Designing a nanobody against a STAS-like domain

How can a binder cover nonpolar side chains when lysines and arginines stand among them, and also satisfy an exposed strand of backbone? That is the problem posed by this helix-and-strand site on a STAS-like domain-containing protein from Cyclobacteriaceae. Every structure and binding effect described here is computed, and none has been measured.

Target sequence: MRKDIEKALELEAFVTFDFSGVEFISHSFADECFGKLLLSMKIEELKRKTTFKDANTLVKRTIAFALKERLLQLETA

Starting nanobody: QVQLVETGGGLVQPGGSLKLSCAASGSSFRFEVMGWYRQAPGKQRELVATMSTSGNTLSEDSVKGRFTISRDNAKNTVYLQMNSLKPEDTAVYYCNALIIGDRIEDYWGQGTQVTVSS

Predicted starting complex, target first:
């Protein structure tokens, strides 16, 4: 999953993540799909190349927290 | 337009305490994650502590036990209670808020200076 996302972003593709009908995601899923992307690209690149569709507040919160967790890890080496 | 405004910085003696506040204005939307970064002279900006709207927190190891993050979701405001301050805590402290709307977006305050010196 994450490797497919990384390949799409390397091709300069604009990636839309569709969460229609998704009520919840685990922290592990959010980290695997989104947090770990920060190990191979800057947050600014991720911001520029991605959008989210139909993500509810809980899903958005889980993703945002996973991103911040990885940013903390990378900045405190 | 969203604006983050920090208050509470200042000069304090080692061992002292300060409480920082950051209020978001210009939107009734609650940010998914709000928190604090700091930047000391000659260093990179680093994440200090964050809190989600559900109360989940992350903090840097060097401030655990000394700094406490809290928030008032009704006021869209985040606080950083800083106790047992040390000279190495001297930095400009920036409020940061992250939202995921259609895209990942983050917002920054102008920063407030915290100086710990005898």
């Amino acid at each position: 999953m994450r490797k497919d996302i990384e390949k799409a972003l390397e091709l300069e593709a604009f990636v839309t993540f569709d969460f229609s009908g998704v009520e919840f995601i685990s922290h592990s899923f959010a980290d695997e799909c989104f947090g770990k992307l920060l190990l191979s690209m800057k947050i600014e690149e991720l911001k520029r190349k991605t959008t989210f569709k139909d993500a509810n507040t809980l899903v958005k919160r889980t993703i945002a927290f996973a991103l911040k967790e990885r940013l903390l890890q990378l900045e405190t080496a | 337009q969203v604006q983050l405004v920090e208050t509470g910085g200042g000069l304090v003696q080692p061992g002292g305490s300060l409480k920082l506040s950051c209020a978001a204005s210009g939107s009734s939307f609650r940010f998914e994650v709000m928190g604090w970064y700091r930047q000391a002279p000659g260093k990179q900006r680093e994440l200090v502590a964050t809190m989600s709207t559900s109360g989940n927190t992350l903090s840097e190891d060097s401030v655990k036990g000394r700094f406490t993050i809290s928030r008032d979701n009704a006021k869209n405001t985040v606080y950083l209670q800083m106790n047992s301050l040390k000279p190495e805590d001297t930095a400009v402290y920036y409020c940061n808020a992250l939202i995921i709307g259609d895209r990942i977006e983050d917002y920054w305050g102008q920063g407030t200076q915290v100086t710990v010196s005898s």

Numbering is sequential along each chain, with no antibody scheme applied. Initially, the binder's CDR1 and CDR2 meet the helix bearing target R61 and F65, while CDR3 reaches from that helix to the strand around target F52. All edits are to the binder, and each variant is made from and compared with the running best, at first the starting nanobody.

1. What follows from L58E + D102N + I104T, in CDR2 and CDR3? Prediction: affinity falls sharply, and no reliable pose emerges. Binder L58 lay against target F65 and E69, so glutamate could bring like charges together. Binder I104 nestled among target L46, K47, F52 and L67, where threonine offers less nonpolar surface. The edits cannot be judged separately, and the starting design stays.

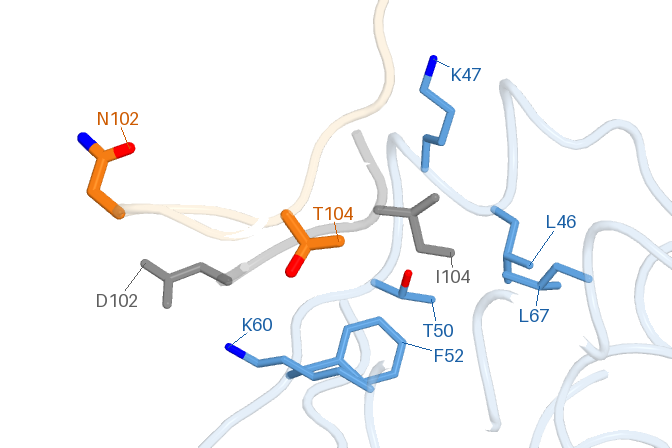
I104T and D102N, overlaid on the earlier pose near target L46, K47, F52 and L67, with old side chains gray, new ones orange and target residues blue. Dashes in these pictures mark polar contacts in a single prediction; the text goes by what most predictions agree on, which may be fewer bonds.

2. How does V33F + I100L, in CDR1 and CDR3, fare? Prediction: the modelled interface improves. Binder F33 keeps target F65 and K68, and L100 keeps target F52, K60 and I63, though both give up A64 and the backbone hydrogen bond to K60 goes. Binder E32 gains a salt bridge to target R61, and R103 gains hydrogen bonds to the backbone of target K47 and T50. These may outweigh the losses, including CDR2 contacts with target F65. Both edits enter the running best.

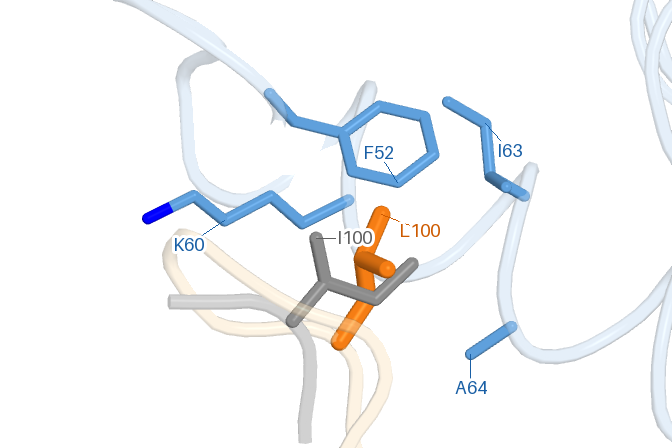
I100L beside target F52, K60, I63 and A64.

3. What does the CDR3 charge reversal R103E do? Prediction: a large loss, with no dependable pose. The arginine rested against target F14 and T51 and hydrogen-bonded to the backbone of K47, R48 and T50. Glutamate cannot donate such bonds to carbonyl oxygens, which probably explains the result. R103 stays.

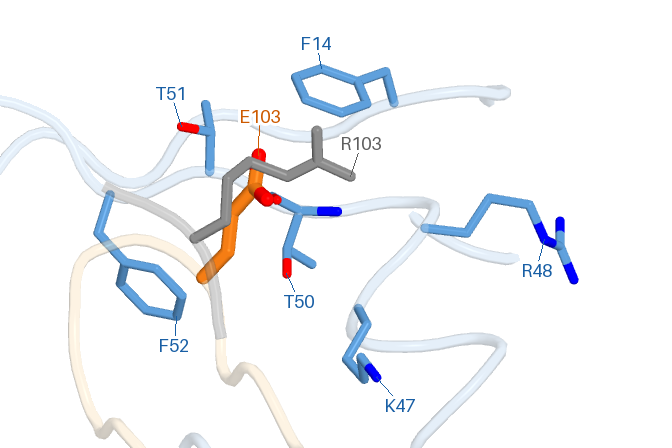
R103E, overlaid on the earlier pose near target F14, K47, R48, T50 and T51.

4. What about E32K + G101E + I104W, across CDR1 and CDR3? Prediction: the variant ranks far worse and cannot be placed with confidence. Lysine replaces the salt-bridge partner of target R61 with a like charge, and tryptophan may crowd the space I104 filled among target I43, L46, K47, F52 and L67. Binder G101 only grazed the target. None of the edits is kept.

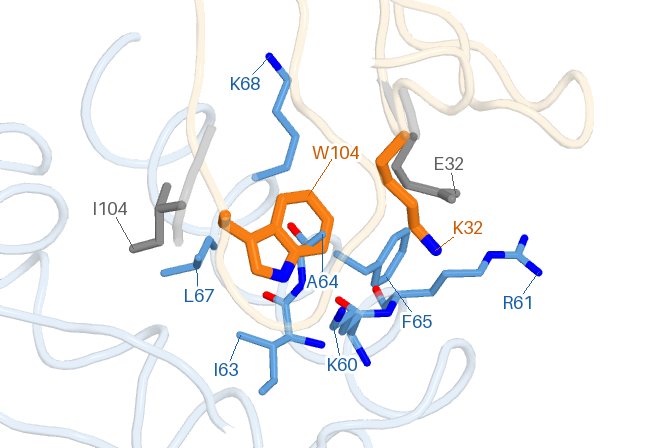
I104W and E32K, overlaid on the earlier pose with target K60, R61, F65 and L67.

5. How does L98M, in CDR3, compare? Prediction: affinity falls. Leucine touched target K68, and methionine adds A64 and L67. However, binder R103 loses its bond to the target T50 backbone, and I104 loses target I43. Other contacts appear, so the balance is hard to read, but methionine's flexibility may carry a cost. The edit is dropped.

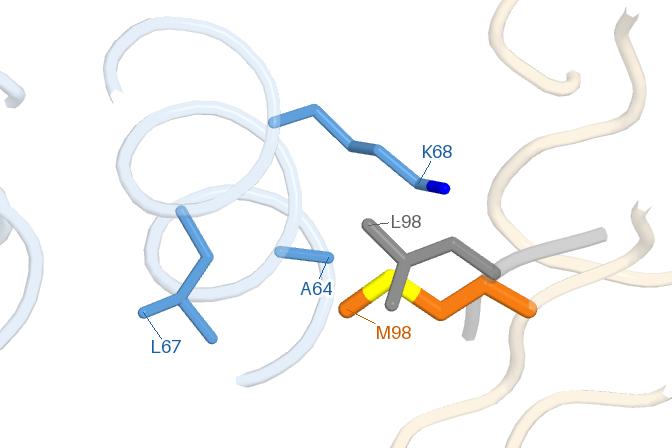
L98M beside target A64, L67 and K68.

6. What comes of N56R + L100V + R103Y, in CDR2 and CDR3? Prediction: the complex is strongly destabilized, leaving its arrangement uncertain. Binder N56 had no consistent partner. Valine shortens the side chain that met target F52, K60 and I63, and tyrosine is unlikely to reproduce arginine's backbone bonds. The running best is unchanged.

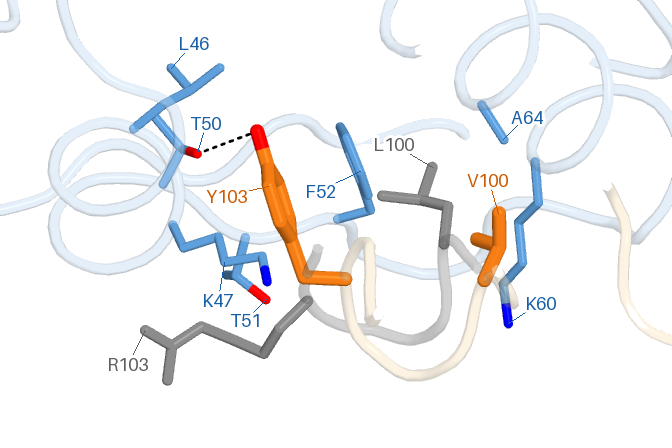
R103Y and L100V with target K47, T50, T51, F52 and K60.

7. How does CDR3 respond to G101H + D102S + D106S? Prediction: a steep loss, without a trustworthy pose. Binder D102 bonded to target T51 and F52 through backbone, and D106 lay against target I43 and K47. Removing these acids near a lysine-rich surface could hurt, as could histidine's bulk in the loop. All are discarded.

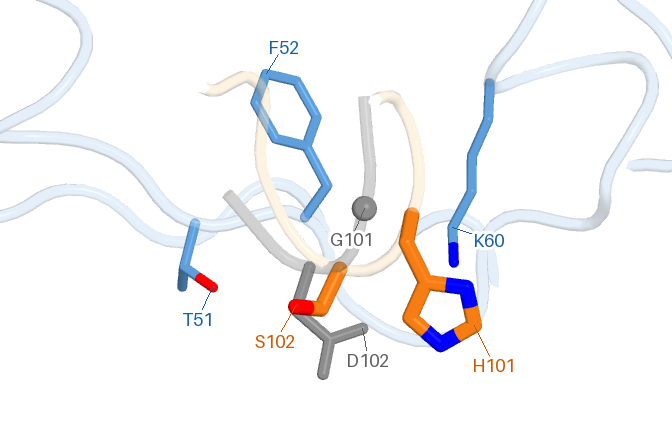
D102S and G101H, overlaid on the earlier pose near target T51, F52 and K60.

8. What is the effect of L98F in CDR3? Prediction: affinity rises. Where leucine met only target K68, phenylalanine spans A64, L67, K68 and L71. A broad, rigid ring plausibly suits this helix face, including the hydrocarbon stem of the lysine, and it reaches L71 where methionine did not. F98 joins the running best.

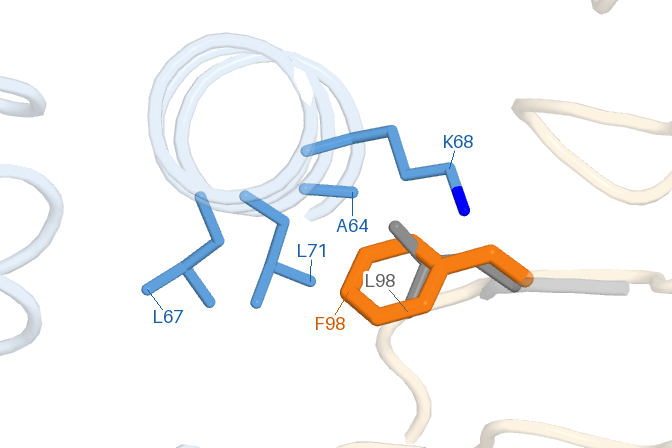
L98F beside target A64, L67, K68 and L71.

9. Where does S52V + G101S + D102N, in CDR2 and CDR3, stand? Prediction: it ranks better. Binder S52 only brushed target F65, whereas valine settles against the ring, a possible source of the gain. Binder S101 remains peripheral. N102 keeps the backbone-to-backbone bond with target F52 but loses the bond to T51 and the salt bridge that D102 had by now formed with K60. No edit can take sole credit, and all are carried forward.

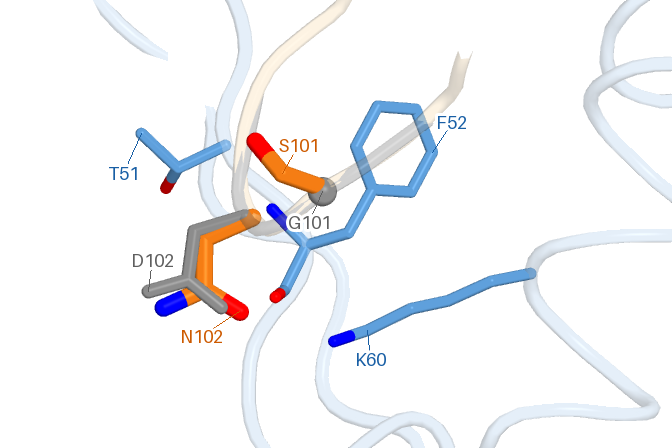
D102N and G101S near target T51, F52 and K60.

10. What happens when F98L + L100I + N102D restores starting residues in CDR3? Prediction: the modelled interface deteriorates greatly. Binder positions 100 and 102 keep the same partners, but L98 holds only target A64, releasing L67, K68 and L71. That lost coverage is the likeliest cause, given variant 8. The reversions are not adopted.

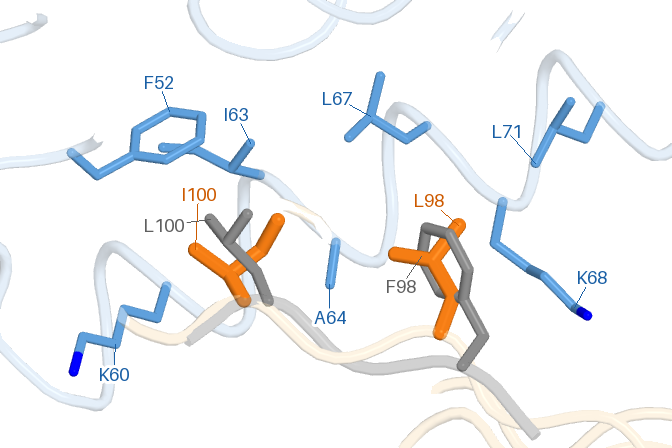
L100I and F98L with target F52, K60, I63, A64, L67, K68 and L71.

11. How does F33S + S101N, in CDR1 and CDR3, perform? Prediction: affinity drops steeply. Binder S33 retains target K68 but loses F65, while position 101 still hardly meets the target. Binder V52 also leaves target F65, and framework Y37 loses its hydrogen bond to target K68. The ring at binder position 33 may therefore support neighboring contacts. Neither edit is kept.

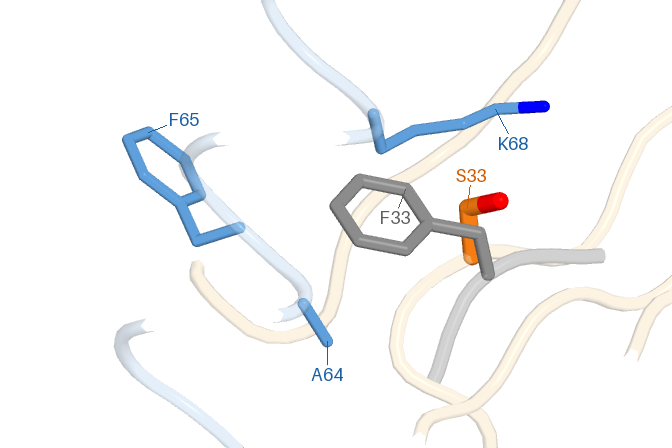
F33S beside target A64, F65 and K68.

12. What does F98D do in CDR3? Prediction: a large loss, with no convincing pose. Although target K68 is close, aspartate removes the ring that also covered A64, L67 and L71. A short, charged side chain seems poorly matched to this largely nonpolar patch. F98 stays.

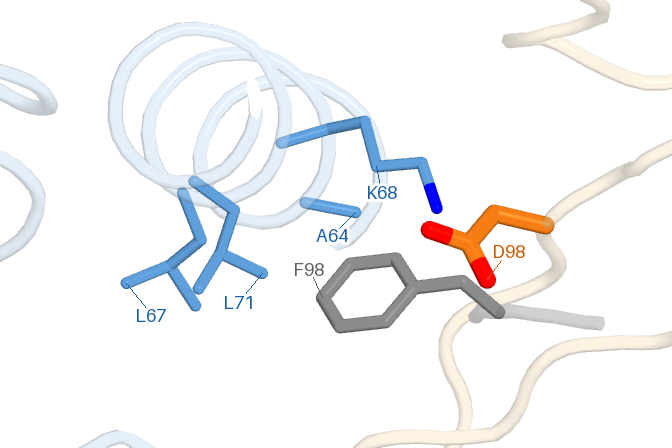
F98D with target A64, L67, K68 and L71.

13. And R103L, in the same loop? Prediction: the variant ranks far worse, and its placement is unresolved. Leucine might supply nonpolar contact with target F14 and T51, but its side chain cannot bond to the K47 and T50 backbone. Together with R103E, this suggests that arginine's long reach and hydrogen-bond donors matter. The running best stands.

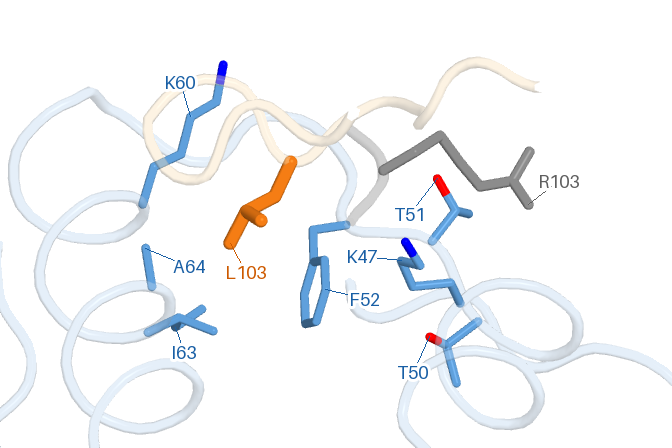
R103L with target K47, T50, T51 and F52.

14. What results from F33Y + T50Y + N102P, one edit in each CDR? Prediction: the complex is greatly destabilized. Binder Y33 trades target F65 for A64, and Y50 finds no steady partner where threonine skimmed target L72. Proline, lacking a backbone NH, loses the pairing with target F52, though a bond to T51 appears. Binder E32 switches its salt bridge from target R61 to K60, and Y37 loses its bond to K68. Any of these could contribute, and the variant is set aside.

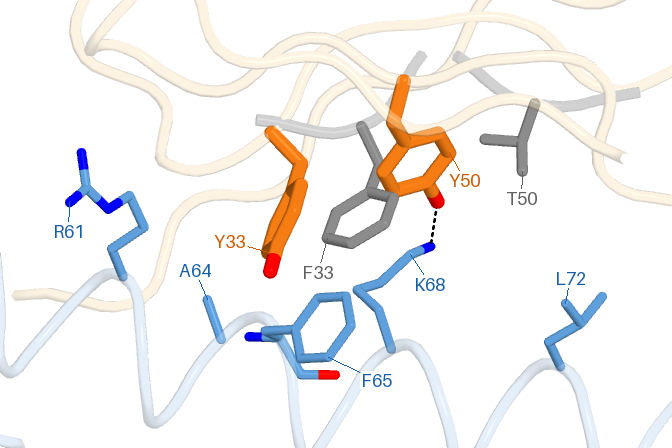
F33Y and T50Y near target R61, A64, F65, K68 and L72.

15. How does CDR3 take F98M + L100R + N102E? Prediction: affinity falls heavily, and no pose is credible. Methionine removes the ring from target L71 and its neighbors, while arginine brings positive charge beside target K60 and the nonpolar F52, I63 and A64. The part played by glutamate is unclear. Nothing is carried forward.

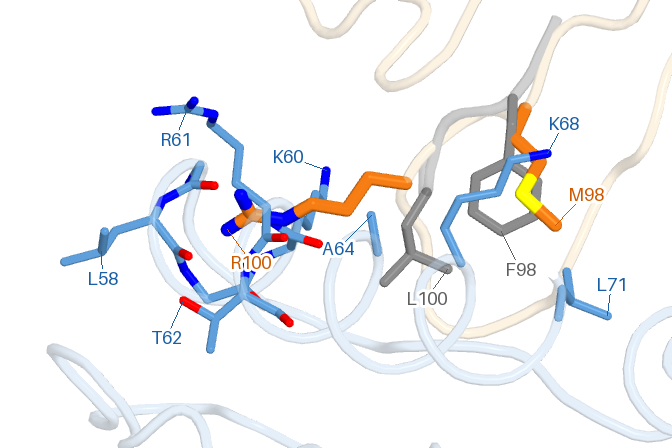
F98M and L100R, overlaid on the earlier pose with target K60, R61, A64, K68 and L71.

16. What is the outcome of F98L + L100V + D106K in CDR3? Prediction: a major loss, with the binder's position left in doubt. Both nonpolar side chains shrink, probably covering less of the target helix. Lysine at binder position 106 could relieve repulsion from target E44, but it would face target K47. The running best remains.

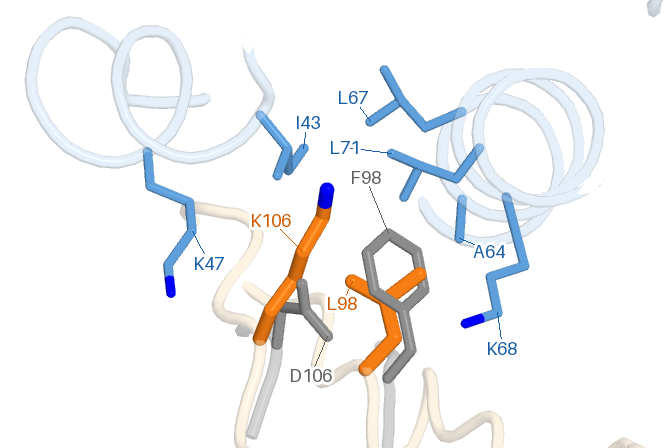
D106K and F98L, overlaid on the earlier pose near target I43, K47, A64, L67, K68 and L71.

17. What about E32D + S101G + R103Y, in CDR1 and CDR3? Prediction: it ranks much worse and yields no well-defined complex. Aspartate keeps the charge but may fall short of target R61, and glycine returns to a position with little contact. Losing arginine's bonds to the target K47 and T50 backbone may be enough, judging from variants 3 and 13. These edits are left out.

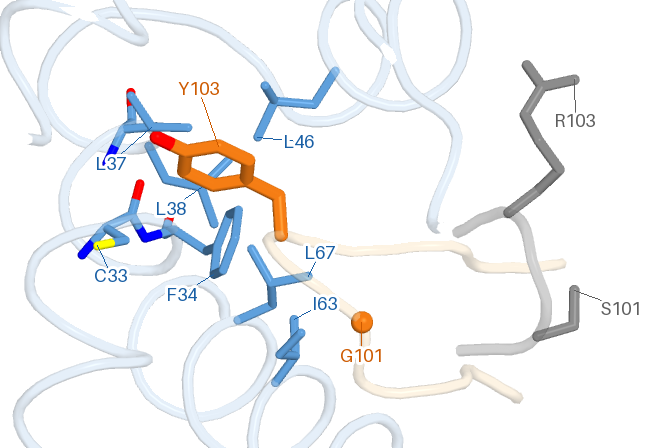
R103Y and S101G, overlaid on the earlier pose with target F34, L37, L46, I63 and L67.

The best design overall is variant 9, which carries V33F + S52V + L98F + I100L + G101S + D102N. It ranks far better than the start, and its interface is predicted with confidence.

Final nanobody: QVQLVETGGGLVQPGGSLKLSCAASGSSFRFEFMGWYRQAPGKQRELVATMVTSGNTLSEDSVKGRFTISRDNAKNTVYLQMNSLKPEDTAVYYCNAFILSNRIEDYWGQGTQVTVSS

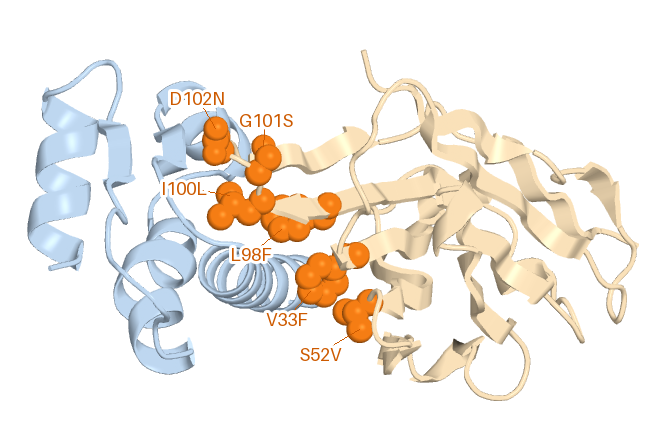
The whole final complex, with the target pale blue, the binder pale orange and side chains that differ from the start as orange spheres.

What does this target want? The predictions favor nonpolar coverage of its helices, secured by hydrogen bonds. The clearest evidence, from single edits, supports phenylalanine at binder position 98, across target A64, L67, K68 and L71, and arginine at 103, bonding to the target K47 and T50 backbone.

With support only from combined edits, they also favor binder F33 and V52 against target F65, L100 among target F52, K60, I63 and A64, and I104 among target I43, L46, K47 and L67. Binder E32 supplies an acid for target R61, and position 102 needs a backbone able to pair with target F52, though its side chain need not be acidic. Binder Y37 and N96 hydrogen-bond to target K68 but were never varied.

The predictions argue against replacing R103 and against smaller, more flexible or charged residues at 98. More tentatively, they discourage serine or tyrosine at 33, proline at 102, polar or very bulky residues at 104, and positive charges at 32, 100 or 106, which face the target's lysines and arginines.